A helical minibinder against a bacterial mRNA interferase

The target is an mRNA interferase from an unclassified member of the Lachnospiraceae, and the sequence used here may be just one domain of it.

Target sequence: MCRRGDIFWAELGRDADGSLQAGGRPVLVISNDKANEYSPIITIIPITSKMNKAKLPTHVLIEACGLTRLSIALAEQITSINKGRLGRKIGSIQQTAYVGLIKRAIGIQLCL

Its site includes a loop bearing K55, L56 and P57, a strand from H59 to L61, the loop residues E63, L70 and T96, and a helical surface from A97 to I108. The binder has 73 residues and meets this site with its second and third helices.

Starting design: NLLEKIEDEIDSLPDKDPDDAYIKYLELVLRFVEEIEDEDLSDEEKSQKIAELVQFAAEVFEKKLEKKARRKQ

A model of the two together, with the target as the first chain:
């Protein structure tokens, strides 16, 4: 079972062009908890520890919360995946300032 | 201390262009993380200081956004 704000390990598959986050990596669950409970599909933001990317307003720096390294959530790469791609739960951003920053980043990406 | 220094720098960011201010905030955090990585400390001590710094900076920046939103209402 996953909830909004959880960080899970996930298998995202391959990206032939190399632009999207792919392979095994942490993901942040951003779908609402009714969807998380009743749907086989969830919405996630991929997380990377690669710091050499140009920074965007859709990026959120995250430390701790179960992550072992300074990481970036990439809200511009929001996507849907089947729950079956989730591995173990790593942690959560709930009750941290990251919740507000993630909300802001999603709003920028989606013009909300 | 580092927390006071980053708070002062975040509070001093210009607020005319919110996206530019946010990018500068990200760059500030990364700069302070690099300073901690250069310190003569154990890996565990560095990790703890970085976690504290990053979380604190996020709190400071989000608080700054709340104050700005209230003034524009």
């Amino acid at each position: 079972m996953c909830r909004r704000g959880d960080i899970f390990w996930a298998e995202l598959g391959r990206d032939a062009d190399g632009s999207l986050q792919a392979g095994g990596r942490p993901v942040l669950v951003i779908s609402n908890d009714k969807a998380n409970e009743y749907s086989p599909i969830i919405t996630i933001i991929p997380i990377t520890s690669k710091m050499n990317k140009a920074k965007l307003p859709t990026h959120v720096l995250i430390e701790a919360c179960g992550l072992t390294r300074l990481s970036i959530a990439l809200a511009e790469q929001i996507t849907s995946i089947n729950k079956g791609r989730l591995g173990r739960k790593i942690g959560s951003i709930q009750q941290t300032a990251y919740v507000g920053l993630i909300k802001r980043a999603i709003g920028i990406q989606l013009c909300l | 201390n580092l927390l006071e220094k980053i708070e002062d720098e975040i509070d001093s960011l210009p607020d005319k262009d919110p996206d530019d201010a946010y990018i500068k905030y990200l760059e500030l955090v990364l700069r302070f993380v690099e300073e901690i990585e250069d310190e003569d400390l154990s890996d565990e001590e560095k990790s703890q200081k970085i976690a504290e710094l990053v979380q604190f900076a996020a709190e400071v920046f989000e608080k700054k956004l709340e104050k700005k939103a209230r003034r524009k209402q």

Each candidate is made from the best design so far and compared with it. All structures and binding outcomes come from computation, not measurement.

The first candidate combines L41V and E62L. The binder's L41 sits in a loop with no steady hold on the target, while its E62, in the third helix, rests against target A97. The predicted effect of the pair is stronger binding, and both mutations are kept. V41 stays uninvolved, but L62 reaches target G100 as well as A97. Leucine plausibly suits these small, uncharged residues better than glutamate does, although neither mutation is tested alone.

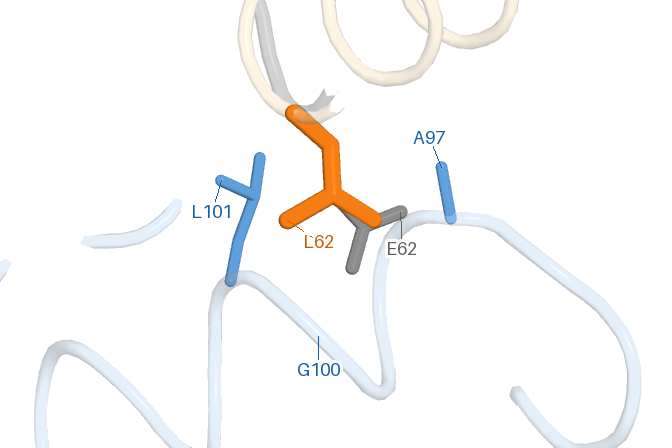
E62L beside target A97, G100 and L101, with the old side chain gray, the new one orange and target residues blue. These views use one predicted model apiece and draw its polar contacts as dashes; a bond that most other predictions lack is treated as absent in the text.

I23G alters a second-helix isoleucine that lies against target K55, L56 and P57. This binder is predicted to hold the target far less avidly and is set aside. Glycine keeps no steady contact with the loop. It probably costs both nonpolar surface and helix stability.

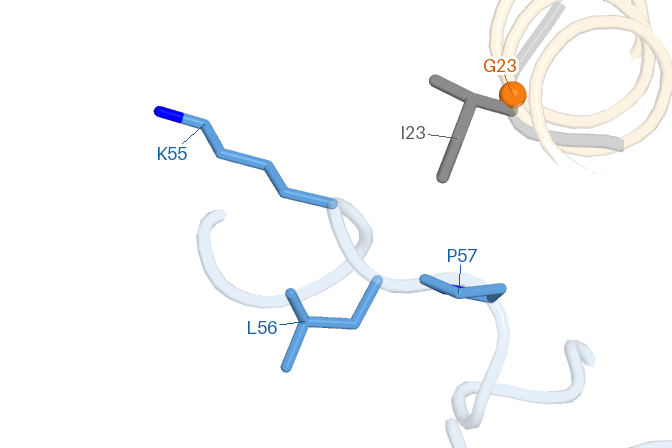
I23G with target K55, L56 and P57.

S47D changes a third-helix serine that only grazes target E63. Think of it as neutral for predicted binding; it is not retained. The aspartate is just as peripheral, which may explain why placing like charges near each other costs nothing evident.

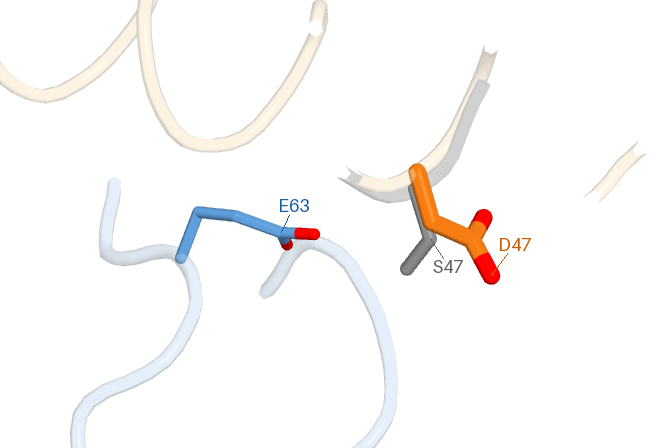
S47D with target E63.

The next candidate pairs D19P with I50L. Binder D19 touches target P57 and forms a salt bridge with R104, while binder I50 leans on target E63. The complex is predicted to be about as tight as with the best design so far, which stays in place. P19 and L50 still touch P57 and E63, respectively. The salt bridge disappears, as does a hydrogen bond from binder Y22 to the backbone of target H59, but new contacts, including Y22 with target I108, may compensate.

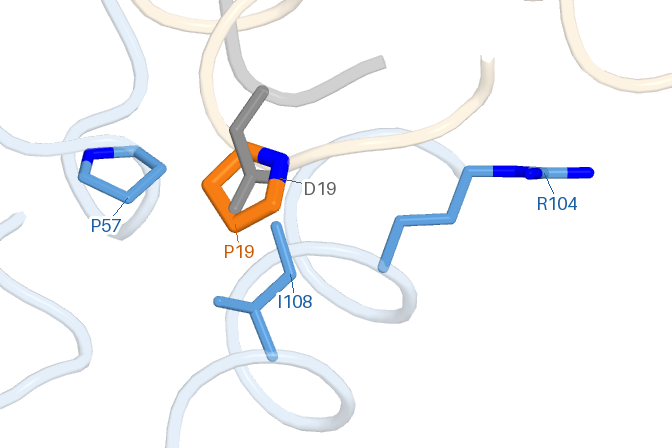
D19P with target P57, R104 and I108.

Y22F comes with L65A. Binder Y22 lies against target P57, H59 and R104 and makes the backbone hydrogen bond just described; binder L65 only brushes R104. The expected effect is weaker binding, and both mutations are dropped. F22 stays against P57 and H59 but loses the hydrogen bond and its contact with R104, while A65 remains marginal. Binder D19 also loses its salt bridge. The missing hydroxyl is a plausible cause, though this pair cannot establish it.

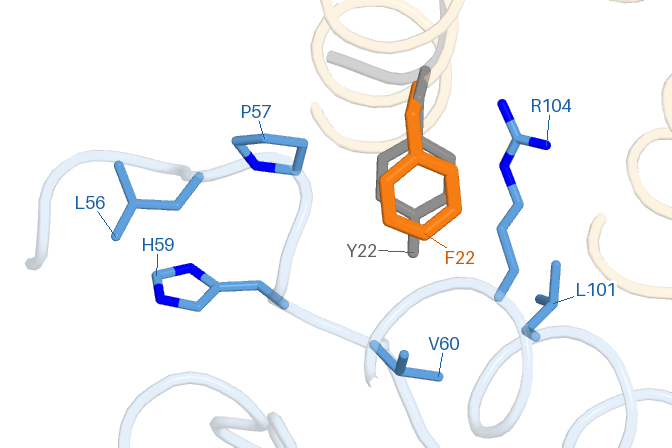
Y22F with target residues including P57, H59 and R104.

I23E and L30F both fall in the second helix, where I23 meets the target's K55–P57 loop and L30 meets target K55 and L61. This binder is expected to bind far less avidly and is discarded. F30 adds a contact with target M51, but E23 has no steady partner. The loss of loop contact echoes I23G, although the larger ring at position 30 could also contribute.

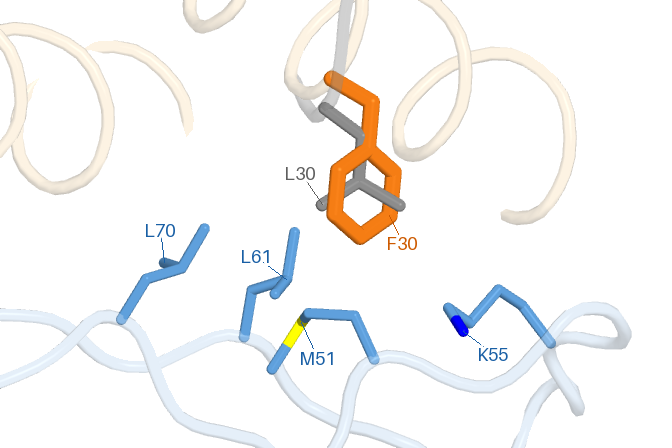
L30F with target M51, K55, L61 and L70.

Y22L and V54R change both interface helices. Binder Y22 sits against target P57, H59 and R104, and binder V54 among target L61, E63, L70 and Y98. Think of the pair as a large downgrade to predicted binding, and neither is kept. The variant cannot be placed reliably on the target, so its contacts are unknown. Removing the tyrosine ring or crowding a long, charged arginine into mostly nonpolar surroundings could each be responsible.

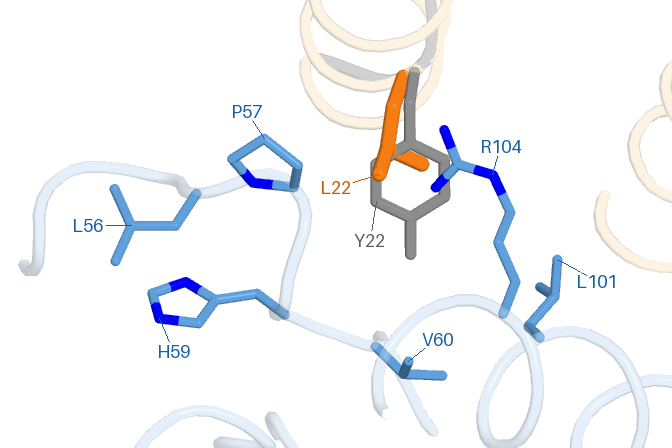
Y22L, overlaid on the earlier design's pose, with target residues including P57, H59 and R104.

L65D replaces the third-helix leucine that skims target R104. The modelled complex is tighter, and this candidate becomes the best design so far. D65 lies against R104 and forms a salt bridge with it, while binder D19 gives up its own. Binder F61 also meets R104, and binder A58 meets target L101. Pairing the arginine from the third helix appears to seat that helix more closely.

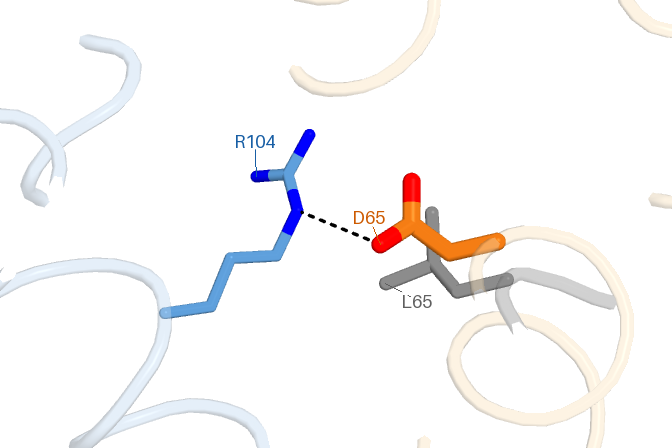
L65D with target R104.

L26P changes a leucine in the middle of the second helix that touches target K55 and L61. The predicted effect is much weaker binding, so the leucine stays. P26 keeps only the L61 contact, and binder Y22 loses its hold on target H59. Proline lacks the backbone NH needed within a helix and probably distorts this one.

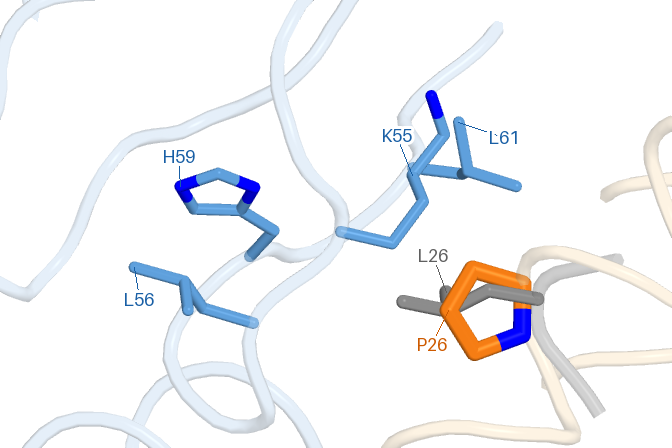
L26P with target K55, L56, H59 and L61.

Y22F now appears alone, altering the tyrosine that touches target P57, H59 and R104 and hydrogen-bonds to the H59 backbone. The binder is predicted to bind less avidly than the best design so far and is not adopted. F22 keeps the same neighbours but cannot form the hydrogen bond. This points to a contribution from the hydroxyl, although the candidate with D19P and I50L suggests that losing the bond can be offset.

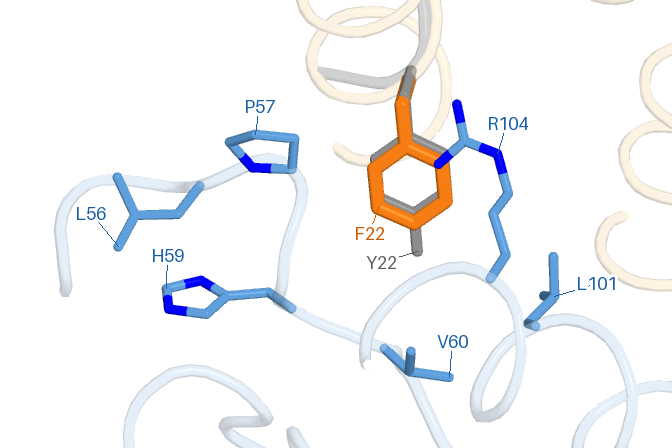
Y22F with target L56, P57, H59, V60, L101 and R104.

E59P replaces a third-helix glutamate that rests on target A97. Think of it as a downgrade to computed binding, and it goes no further. P59 still touches A97, but neighbouring binder A58 loses target L101. Strain in the helix is a likelier explanation than the loss of the glutamate's own contact.

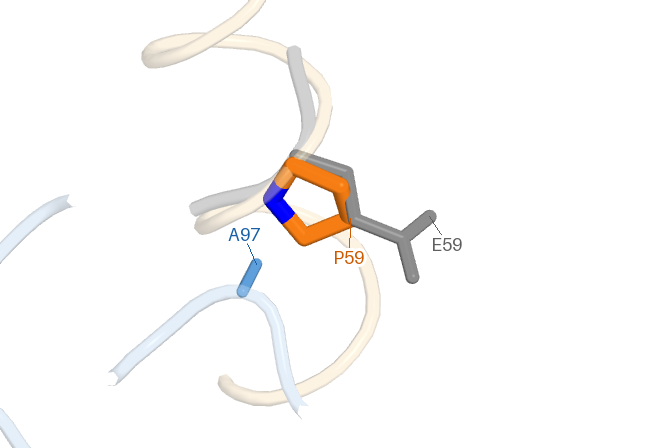
E59P with target A97.

I23D is joined by Q55W. Binder I23 now touches target L56 and P57, while binder Q55 touches target T96 and shares a backbone hydrogen bond with Y98. The complex is predicted to be less tight, and both mutations are left behind. W55 preserves the glutamine's contacts, whereas D23 has no steady contact. Suspicion therefore falls on the aspartate, without clearing the tryptophan.

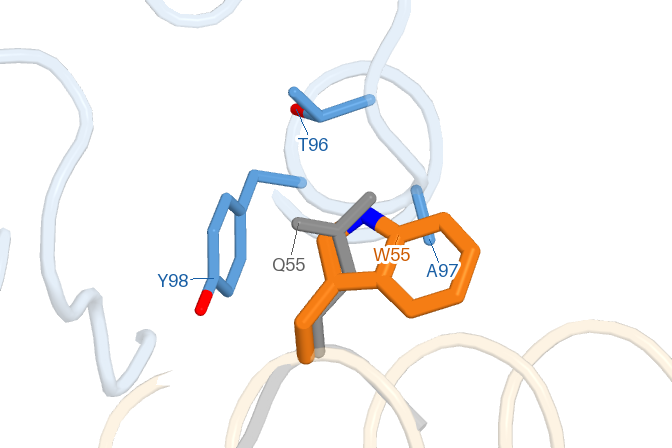
Q55W with target T96, A97 and Y98.

F61L shrinks a third-helix phenylalanine that lies against target R104. The computed effect is neither stronger nor weaker binding, and the phenylalanine remains. The new leucine leaves R104 and only grazes target L101, suggesting that the ring's contact is dispensable here.

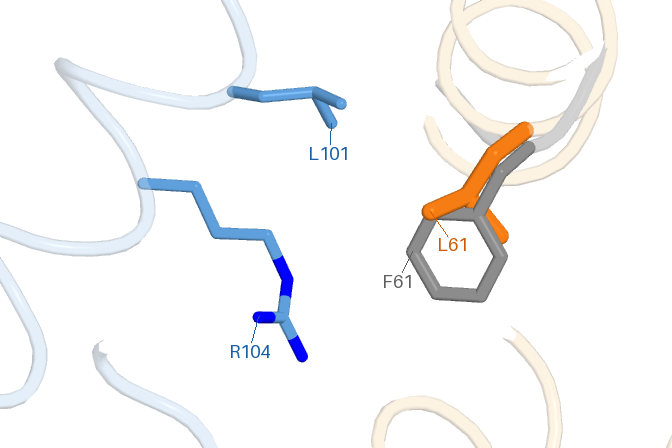
F61L with target L101 and R104.

I23F puts an aromatic ring in place of the isoleucine that touches target L56 and P57. This binder is expected to bind less avidly and is passed over. F23 keeps those contacts and adds target K55, so the contacts alone do not explain the result. The loop may fit a compact, branched side chain better than a broad ring.

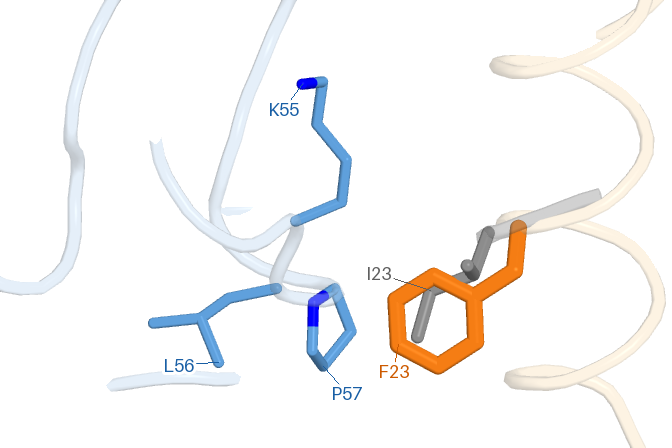
I23F with target K55, L56 and P57.

L26M arrives with I50K. Binder L26 touches target K55 and L61, and binder I50 touches target E63. Think of the pair as an upgrade to predicted binding, and both are carried forward. M26 keeps the leucine's partners and extends to target H59, while K50 lies against E63. Binder Q55 also gains a hydrogen bond to the backbone of target A97. Methionine's flexible reach and lysine's complementary charge could both help, but no salt bridge to E63 is seen and the credit cannot be divided.

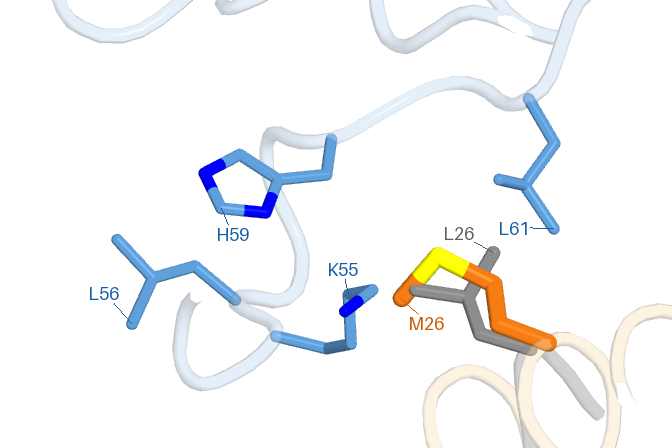
L26M with target K55, L56, H59 and L61.

S12A and E27D change residues in the first and second helices, neither in steady contact with the target. The modelled complex is about as tight as with the best design so far, and the pair is not kept. Neither replacement gains a steady contact, which probably explains the indifference.

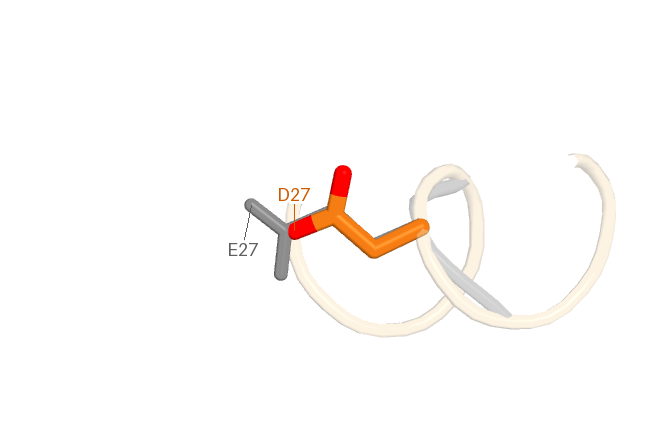
E27D, with no target residue close enough to be drawn.

The best design overall carries L26M, L41V, I50K, E62L and L65D. It is predicted to bind far better than the starting design, and its interface is modelled with confidence.

Final design: NLLEKIEDEIDSLPDKDPDDAYIKYMELVLRFVEEIEDEDVSDEEKSQKKAELVQFAAEVFLKKDEKKARRKQ

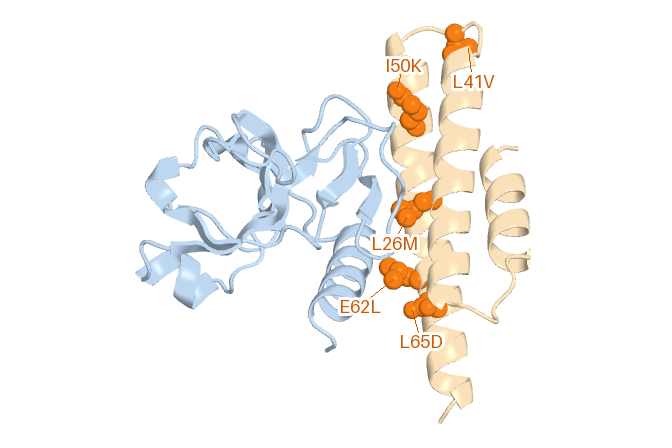
The whole final complex, with the target pale blue, the binder pale orange and side chains that differ from the start as orange spheres.

On the binder's second helix, the predictions favor tyrosine at 22, with its hydroxyl available to the backbone of target H59, and isoleucine at 23 against target P57. A flexible nonpolar residue at 26 suits the surface formed by target K55, H59 and L61. On the third helix, they favor aspartate at 65 to pair with target R104, and the best design keeps valine at 54 against target L70 and Y98. Leucine at 62 over target A97 and G100 and lysine at 50 beside target E63 also look suitable, though each is supported only as part of a pair.

Binder positions 12, 27, 47 and 61 appear to tolerate the changes tried. The predictions argue against proline at 26 or 59, removal of the hydroxyl at 22, and glycine or phenylalanine at 23. Acidic residues at 23 and the combination of leucine at 22 with arginine at 54 are also best avoided, on evidence from paired mutations.